# Nanobody substitutions at the interface with a Curtobacterium DUF3263 protein

The surface covered on the target, a DUF3263 domain-containing protein from Curtobacterium, comprises a loop near the N terminus, the helix that follows it, and a positively charged helical face further along the chain. The binder is a nanobody (VHH). All structures and effects on binding described here come from computation and an interface score, not from experiment.

Target sequence: MGTNFGTTQVPKLTSEARNLLEFESAQPRNDRRKEAAIRDTFGYSWVRYQQKLHALVTTQAAVAAYPMVCARVQRISGRNGLRQSVAS

Starting nanobody sequence: QVKLEESGGGSVQTGGSLRLTCAASGRTSSLDYMGWFRQAPGKEREFVSGIDLKDGETGYADSVKGRFTISRDNAKNTVDLQMNSLKPEDTAIYYCAADELGLSFDSIEGIDYWGQGTQVTVSS

The predicted pose of the binder on its target:
């Protein structure tokens, strides 16, 4: 029985990365309700959440597992380029 | 803040073994991920192994699968990397990494905390 060790490994997301992407998928509107929910769910400020989300949505693992939310987040980030304050 | 300290590095011959330990101190309760990355001279830092601190899932780079084993010690906030069947290609500085939110196991971008590194040298 031949096993192809490591030749087709799919990148893995951590469990909390999956939680964040599922949360973003369920709450796409960037408003005060979402900001409050982020604080309640993750304990994060808006800026911290956005920093982690934007780092996450460009990973191969996130795009493979959650292509629709990743594409949406990346599209909105491109539209908000110079006006977006998620980078420190 | 979180501070990471690596130990266990050193020199061994091809086929030898080493065990690296990363000790986390500070606000460690918020960590969701710990992992090991390495950097050989003239190369970029690359993923070696990682562990999800919430569910215990592990990940490995293809180049180390079957030879390296990552584990954690809940009592001491430590993560160990058992490295067996070492090769000269494993020679590098090994860095411990930790992250509060968690990303993909192999992502370097967005990692919150890095250790100072420990040298591993494998001679032929």
């Amino acid at each position: 029985m031949g096993t192809n060790f490591g030749t087709t490994q799919v990148p893995k997301l951590t469990s909390e990365a999956r939680n964040l992407l599922e949360f973003e998928s369920a709450q796409p509107r960037n408003d005060r309700r979402k900001e409050a929910a982020i604080r309640d769910t993750f304990g994060y400020s808006w800026v911290r959440y956005q920093q982690k989300l934007h780092a996450l949505v460009t990973t191969q693992a996130a795009v493979a597992a959650y292509p629709m939310v990743c594409a949406r987040v990346q599209r909105i980030s491109g539209r908000n380029g110079l006006r977006q304050s998620v980078a420190s | 803040q979180v501070k990471l300290e690596e130990s266990g590095g050193g020199s061994v011959q091809t086929g030898g073994s080493l065990r690296l330990t990363c000790a986390a101190s500070g606000r460690t309760s918020s960590l969701d991920y710990m992992g090991w990355f390495r950097q050989a001279p003239g190369k970029e830092r690359e993923f070696v192994s990682g562990i999800d601190l919430k569910d215990g899932e592990t990940g490995y780079a293809d180049s180390v699968k079957g030879r390296f084993t990552i584990s954690r010690d809940n009592a001491k906030n430590t993560v160990d990397l058992q490295m067996n069947s070492l090769k000269p290609e494993d020679t590098a500085i090994y860095y411990c990494a930790a992250d509060e939110l968690g990303l993909s196991f192999d992502s370097i971008e967005g990692i919150d905390y890095w250790g100072q590194g420990t040298q591993v040298t494998v001679s032929s």

Residues are numbered sequentially along each chain, not by an antibody scheme. Every substitution is in the binder, and each variant is built on and compared with the incumbent, the best design up to that point.

## The three binding loops

The variant combining p.Asp32Thr in CDR1, p.Asp55Phe in CDR2 and p.Gly102Arg in CDR3 is far inferior by the score. In the starting design, Asp32 rests against the like-charged target Glu16, Asp55 forms a salt bridge with target Arg18, and Gly102 grazes target Thr14 and Ala17. The variant cannot be placed reliably, and no one substitution can be blamed.

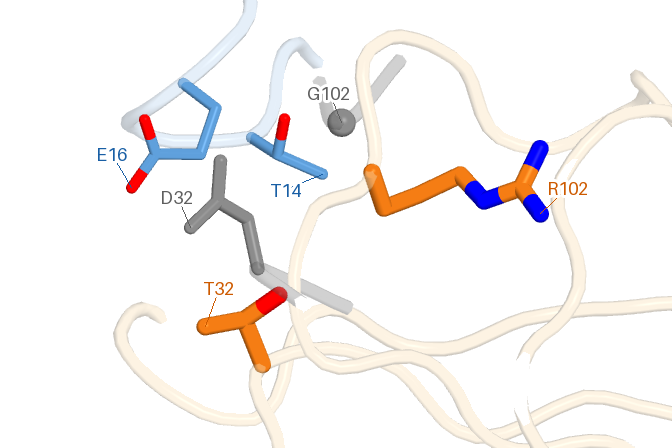
The sites of p.Gly102Arg and p.Asp32Thr near target Thr14 and Glu16, with old side chains gray, new ones orange and target residues blue. The close-ups each come from a single predicted structure, whose polar contacts are dashed; the text goes by what most predictions agree on, which may be fewer bonds.

Together, p.Leu101Pro, p.Gly102Leu and p.Gly110Met are predicted to be strongly deleterious. Leu101 originally lies against target Leu20, Tyr44 and Lys52, and the Gly110 backbone hydrogen-bonds to that lysine. No dependable binding mode emerges. Adding a proline while removing two glycines may distort CDR3.

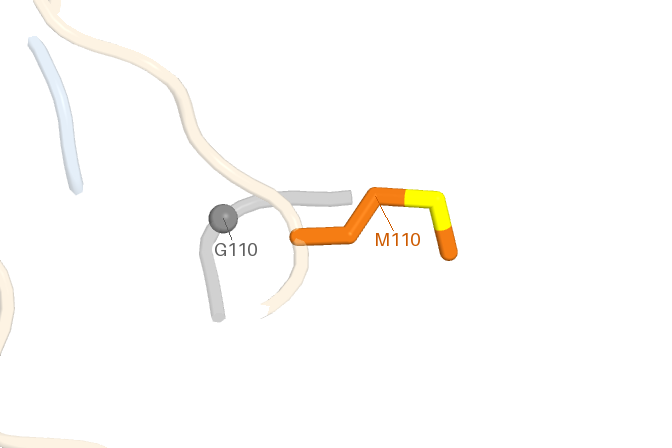
The p.Gly110Met site, with the variant laid onto the earlier pose and no target residue close enough to draw.

With p.Leu103Gly alone, the design is markedly inferior by the score. Leu103 hydrogen-bonds through its backbone to target Thr14, and the variant has no well-defined position on the target. Glycine could make the same bonds, so the leucine probably steadies the loop or supplies useful bulk.

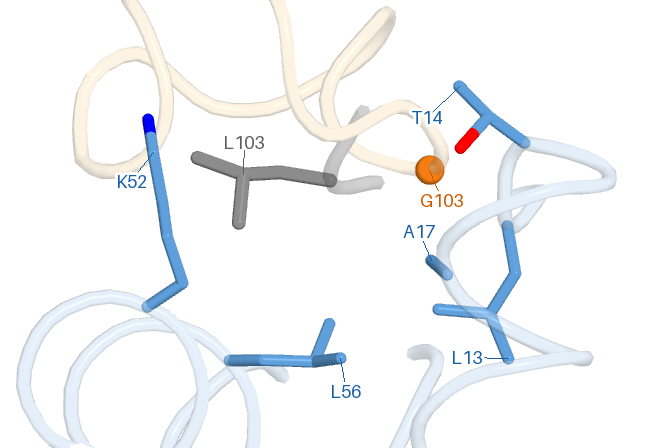
The p.Leu103Gly variant laid onto the earlier pose, near target Leu13, Thr14, Ala17, Lys52 and Leu56.

In CDR2, p.Asp52Leu is predicted to be deleterious. Asp52 touches target Thr14 and hydrogen-bonds to target Ser15, whereas leucine keeps only the Thr14 contact. The binder shifts, gaining salt bridges from Asp32 to target Arg48 and Lys52 and a bond from Glu57 to target Ser15, but losing contacts that include the Glu57 bridge to target Lys12. The gains apparently fail to cover the losses.

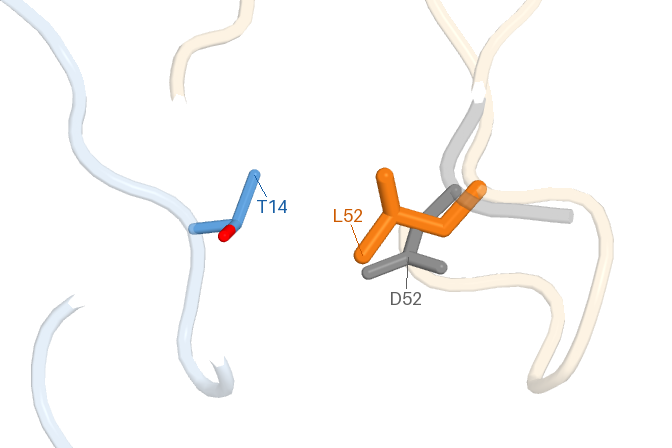
The p.Asp52Leu site beside target Thr14, with the old binder laid onto the new pose.

The combination of p.Asp32Glu, p.Ser104Leu and p.Asp106Asn is superior by the score. Glu32 remains near target Glu16 but forms salt bridges with target Arg48 and Lys52. Leu104 extends the serine's contact with target Thr59 to the nonpolar Pro11 and Leu13. Asn106 lies against target Pro11, which aspartate only grazed, and hydrogen-bonds to the target Gln9 backbone.

The binder also shifts: Glu57 gains hydrogen bonds to target Ser15 and the Leu101 backbone gains one to target Lys52, while Tyr33 and Asp52 leave target Thr14. The credit cannot be divided here, and all three substitutions enter the incumbent.

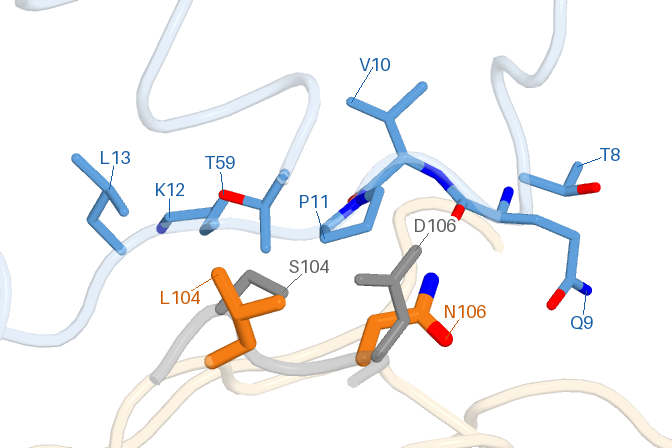
The p.Ser104Leu and p.Asp106Asn sites with target residues including Gln9, Pro11, Leu13 and Thr59.

## CDR3 between the target loop and the helical face

A large deleterious effect is predicted for p.Leu104Asn. Leucine covers target Pro11, Leu13 and Thr59, while the asparagine variant yields no reliable complex. A polar amide of similar size is presumably a poor match for this largely nonpolar patch.

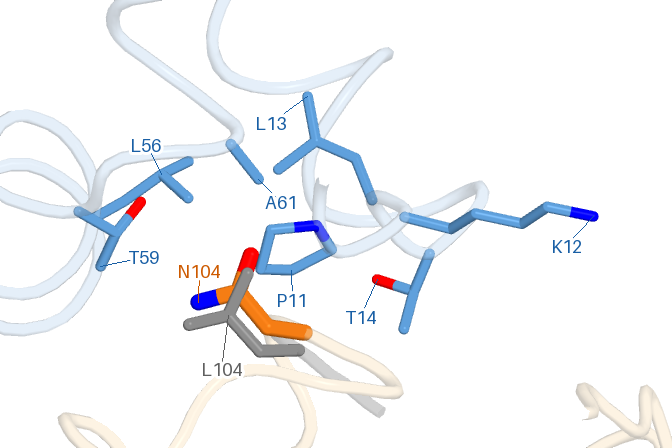
The p.Leu104Asn site among target residues including Pro11, Leu13 and Thr59.

The p.Leu101Tyr variant is inferior by the score. Leu101 now sits against target Gln51, with its backbone bonded to target Lys52. Tyrosine exchanges both interactions for a contact with target Ala55, suggesting that the ring fits this part of the helix less well.

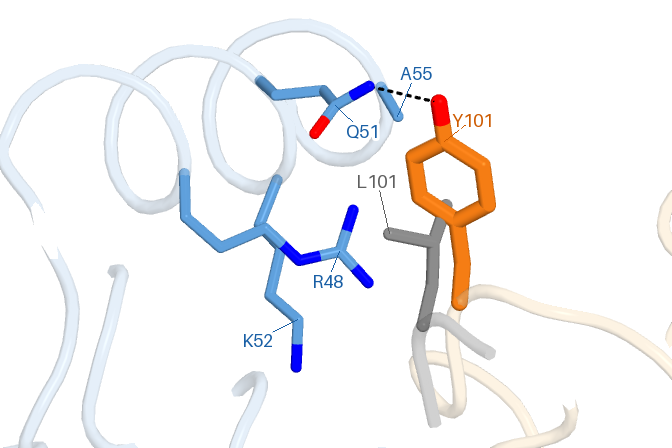
The p.Leu101Tyr site near target Arg48, Gln51, Lys52 and Ala55.

Introducing p.Phe105Gly is predicted to be highly deleterious. Phe105 pairs backbone to backbone with target Lys12, and also lies against that residue and target Thr14. The variant's placement is uncertain. As at position 103, a residue that bonds through its backbone appears to need its side chain too.

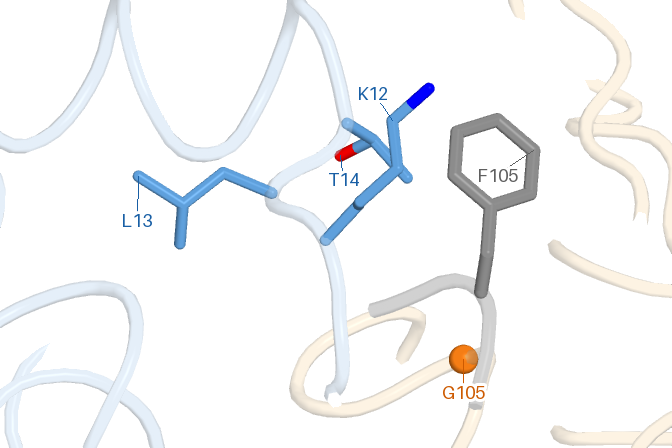
The p.Phe105Gly variant laid onto the earlier pose, beside target Lys12, Leu13 and Thr14.

The substitution p.Gly110Phe is predicted to be beneficial. Gly110 has no persistent target contact in the incumbent, whereas phenylalanine reaches target Ala55 and Thr59. The ring probably buries their methyl groups without sacrificing an existing interaction. This variant becomes the incumbent.

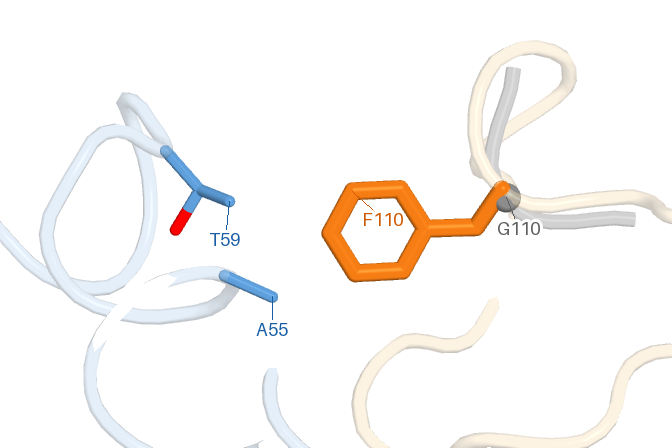
The p.Gly110Phe site beside target Ala55 and Thr59.

At the same position, p.Phe110Tyr is inferior by the score. Tyrosine keeps the contact with target Thr59 but trades nonpolar contact with target Ala55 for a hydrogen bond to its backbone. Asn106 also gains a bond to the target Val10 backbone. The new bonds may not repay the cost of taking a hydroxyl out of water.

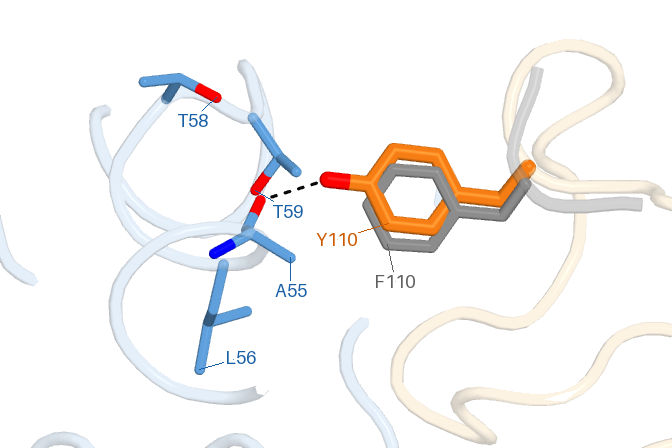
The p.Phe110Tyr site near target Ala55, Leu56, Thr58 and Thr59.

For p.Leu101Glu, the predicted effect is deleterious. Glutamate retains the backbone bond to target Lys52 and adds a salt bridge with target Arg48, while binder Lys54 meets target Glu16. Like tyrosine, however, it loses the contact with target Gln51, which suggests that leucine's fit matters more than an extra charge pair.

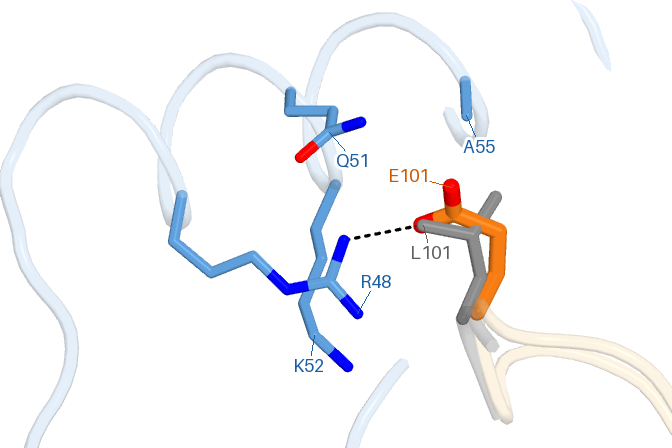
The p.Leu101Glu site near target Arg48, Gln51, Lys52 and Ala55.

The reversion p.Asn106Asp is inferior by the score. Asparagine hydrogen-bonds to the target Gln9 backbone, whereas aspartate only brushes target Lys12. The amide can donate a hydrogen bond and the carboxylate cannot, a plausible reason for the difference. This variant isolates one of the three earlier substitutions and supports keeping Asn106.

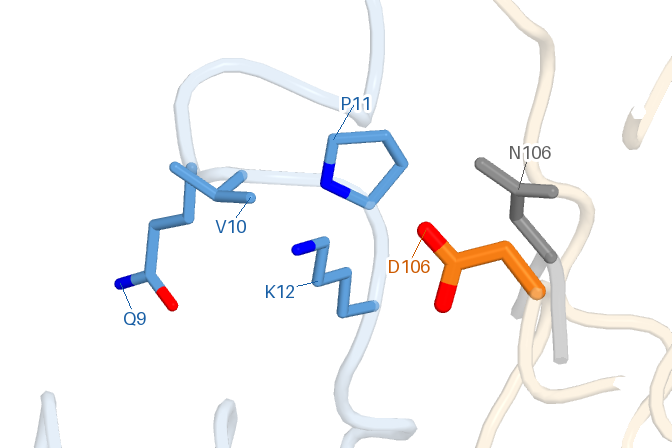
The p.Asn106Asp site along target Gln9, Val10, Pro11 and Lys12.

## Around target Thr14 and the neighboring CDR3 contacts

In CDR2, p.Asp52Val is superior by the score. In the incumbent, Asp52 lies close to the like-charged target Glu16. Valine removes that charge and touches target Thr14, as Glu57 now does, while Ser107 settles against target Pro11. The substitution is carried forward.

Leucine at this position was tested in a different pose, where the aspartate still hydrogen-bonded to target Ser15. The contrast may therefore reflect the setting as much as valine's smaller size.

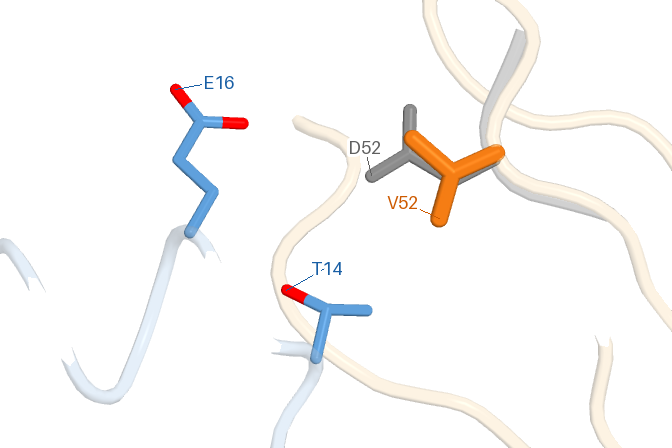
The p.Asp52Val site near target Thr14 and Glu16.

The p.Gly102Pro variant is far inferior by the score. The Gly102 backbone hydrogen-bonds to target Thr14, and with proline no trustworthy arrangement is found. Proline restricts backbone geometry and lacks an amide hydrogen, either of which could disrupt this segment.

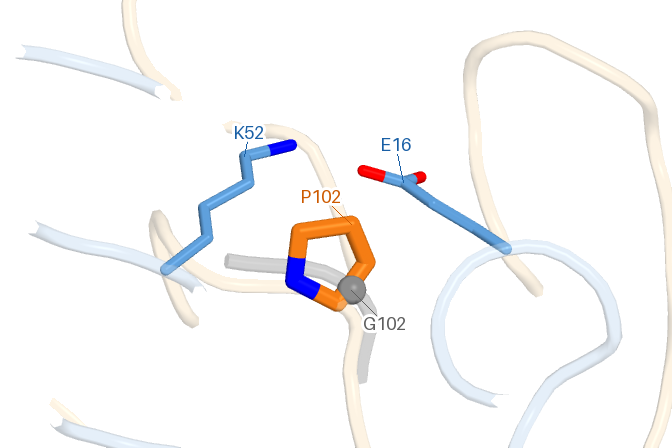
The p.Gly102Pro site near target Glu16 and Lys52.

Enlarging the ring with p.Phe105Trp is predicted to be deleterious. Tryptophan preserves the backbone pairing with target Lys12 and the contact with target Thr14, and adds side-chain contact with that lysine and a bond to the target Leu13 backbone. The binder shifts, with Lys54 bonding to the target Phe42 backbone and Glu57 leaving target Thr14. The contacts alone do not explain the decline, although the shift may carry a cost.

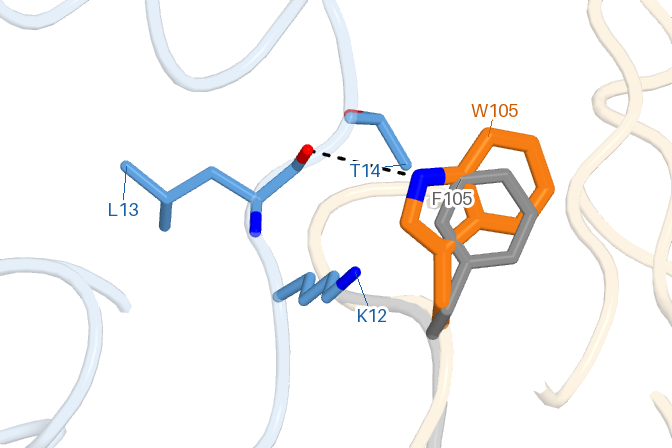
The p.Phe105Trp site beside target Lys12, Leu13 and Thr14.

Combining p.Leu104Phe, p.Phe105Arg and p.Asn106Ser gives a design much inferior by the score. The original residues line the target loop from Gln9 to Thr14, with Leu104 and Phe105 making the close contacts and Asn106 now touching only lightly. The variant cannot be positioned with confidence, so the individual effects are unresolved.

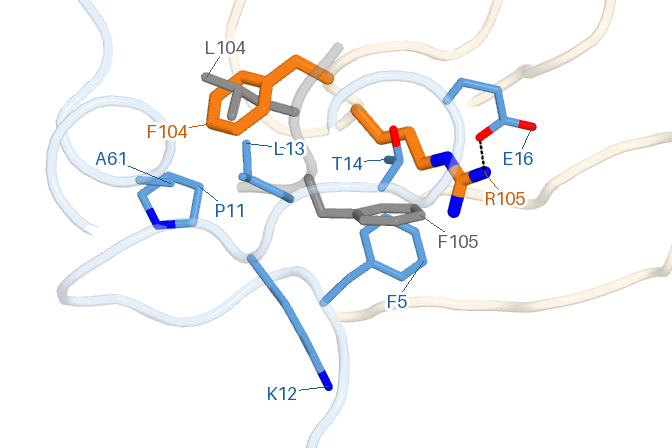
The p.Leu104Phe and p.Phe105Arg sites with target residues including Pro11, Lys12, Leu13 and Thr14.

Jointly, p.Glu32Asp, p.Ser107Thr and p.Phe110Asp are predicted to be severely deleterious. They alter the salt-bridge partner of target Arg48 and Lys52, the contact with target Pro11, and the ring over target Ala55 and Thr59, respectively. No credible complex results. A charge in place of that ring is a plausible contributor, but is not tested alone.

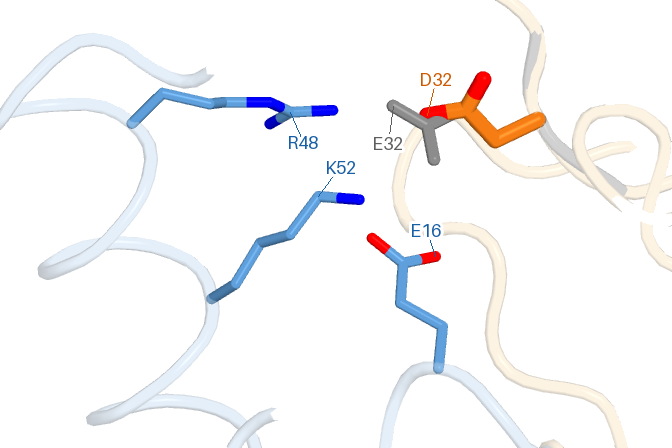
The p.Glu32Asp site near target Glu16, Arg48 and Lys52, with the variant laid onto the earlier pose.

The variant carrying p.Gly102Asp, p.Leu104Val and p.Phe105Trp is greatly inferior by the score. Asp102 keeps the backbone bond to target Thr14 and bridges to target Lys52, but approaches the like-charged target Glu16. Val104 touches target Thr59 and Ala61, giving up Pro11 and Leu13, and Trp105 repeats its earlier contacts. Val52, Leu101 and Ser107 each lose an interaction, and binder Lys54 nears target Lys52. Tryptophan alone was less costly, so the other two substitutions probably add to the penalty.

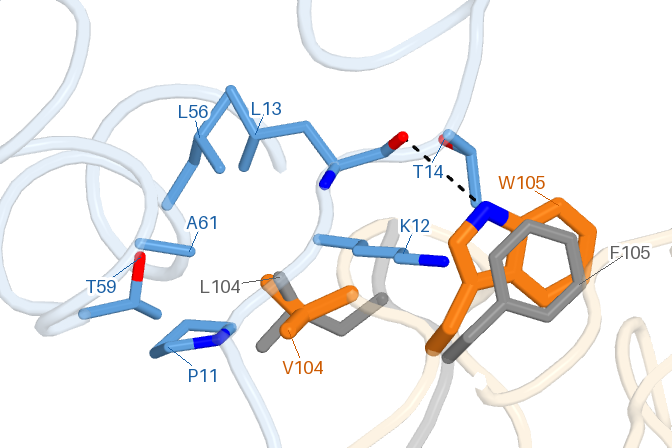
The p.Leu104Val and p.Phe105Trp sites with target residues including Pro11, Lys12, Leu13, Thr14, Thr59 and Ala61.

On its own, p.Gly102Thr is predicted to be strongly deleterious. It replaces the glycine whose backbone bonds to target Thr14, and leaves the binding mode undetermined. Threonine retains an amide hydrogen, so the shared result with proline points to limited space or a backbone shape that suits glycine.

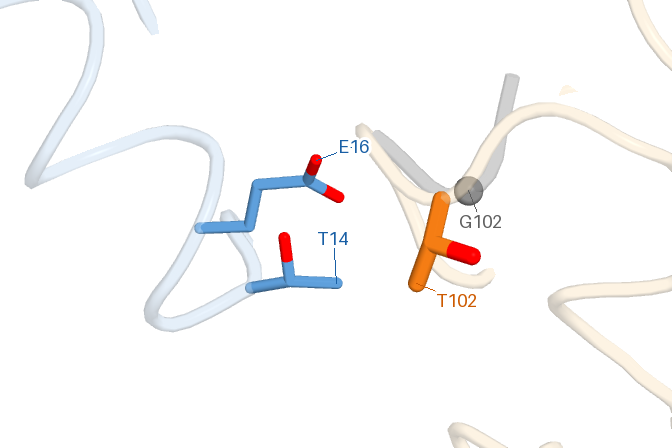
The p.Gly102Thr site near target Thr14 and Glu16.

## The preferred design and the target's requirements

The best design carries p.Asp32Glu, p.Asp52Val, p.Ser104Leu, p.Asp106Asn and p.Gly110Phe. It is far superior to the starting nanobody by the score, and its interface is predicted with confidence.

Final nanobody sequence: QVKLEESGGGSVQTGGSLRLTCAASGRTSSLEYMGWFRQAPGKEREFVSGIVLKDGETGYADSVKGRFTISRDNAKNTVDLQMNSLKPEDTAIYYCAADELGLLFNSIEFIDYWGQGTQVTVSS

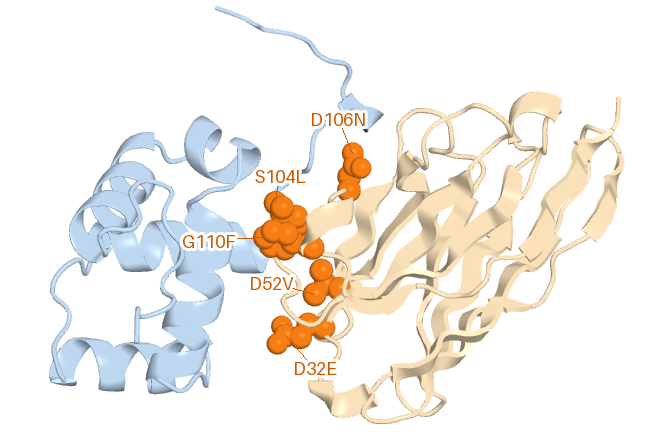
The whole final complex, with the target pale blue, the binder pale orange and side chains that differ from the start as orange spheres.

The predictions favor a CDR3 whose backbone hydrogen-bonds to target Lys12 and Thr14 through Gly102, Leu103 and Phe105. Nonpolar side chains surround these bonds: Leu103 against target Ala17, Lys52 and Leu56; Leu104 against target Pro11, Leu13 and Thr59; Phe105 against target Thr14; and Phe110 against target Ala55 and Thr59. Leucine is preferred to tyrosine or glutamate at binder position 101, and asparagine to aspartate at 106, although Asn106 makes only light contact in the final model.

Outside CDR3, the favored arrangement places a small nonpolar residue, Val52, against target Thr14, with Glu57 hydrogen-bonding to target Ser15. Glu32 pairs with target Arg48 and Lys52, though its separate contribution is untested.

The predictions disfavor replacing Gly102, stripping the side chains from binder positions 103 or 105, enlarging Phe105, and adding polar groups at 104 or 110. Extra hydrogen bonds or salt bridges are not expected to improve binding here when they displace a well-fitting nonpolar contact.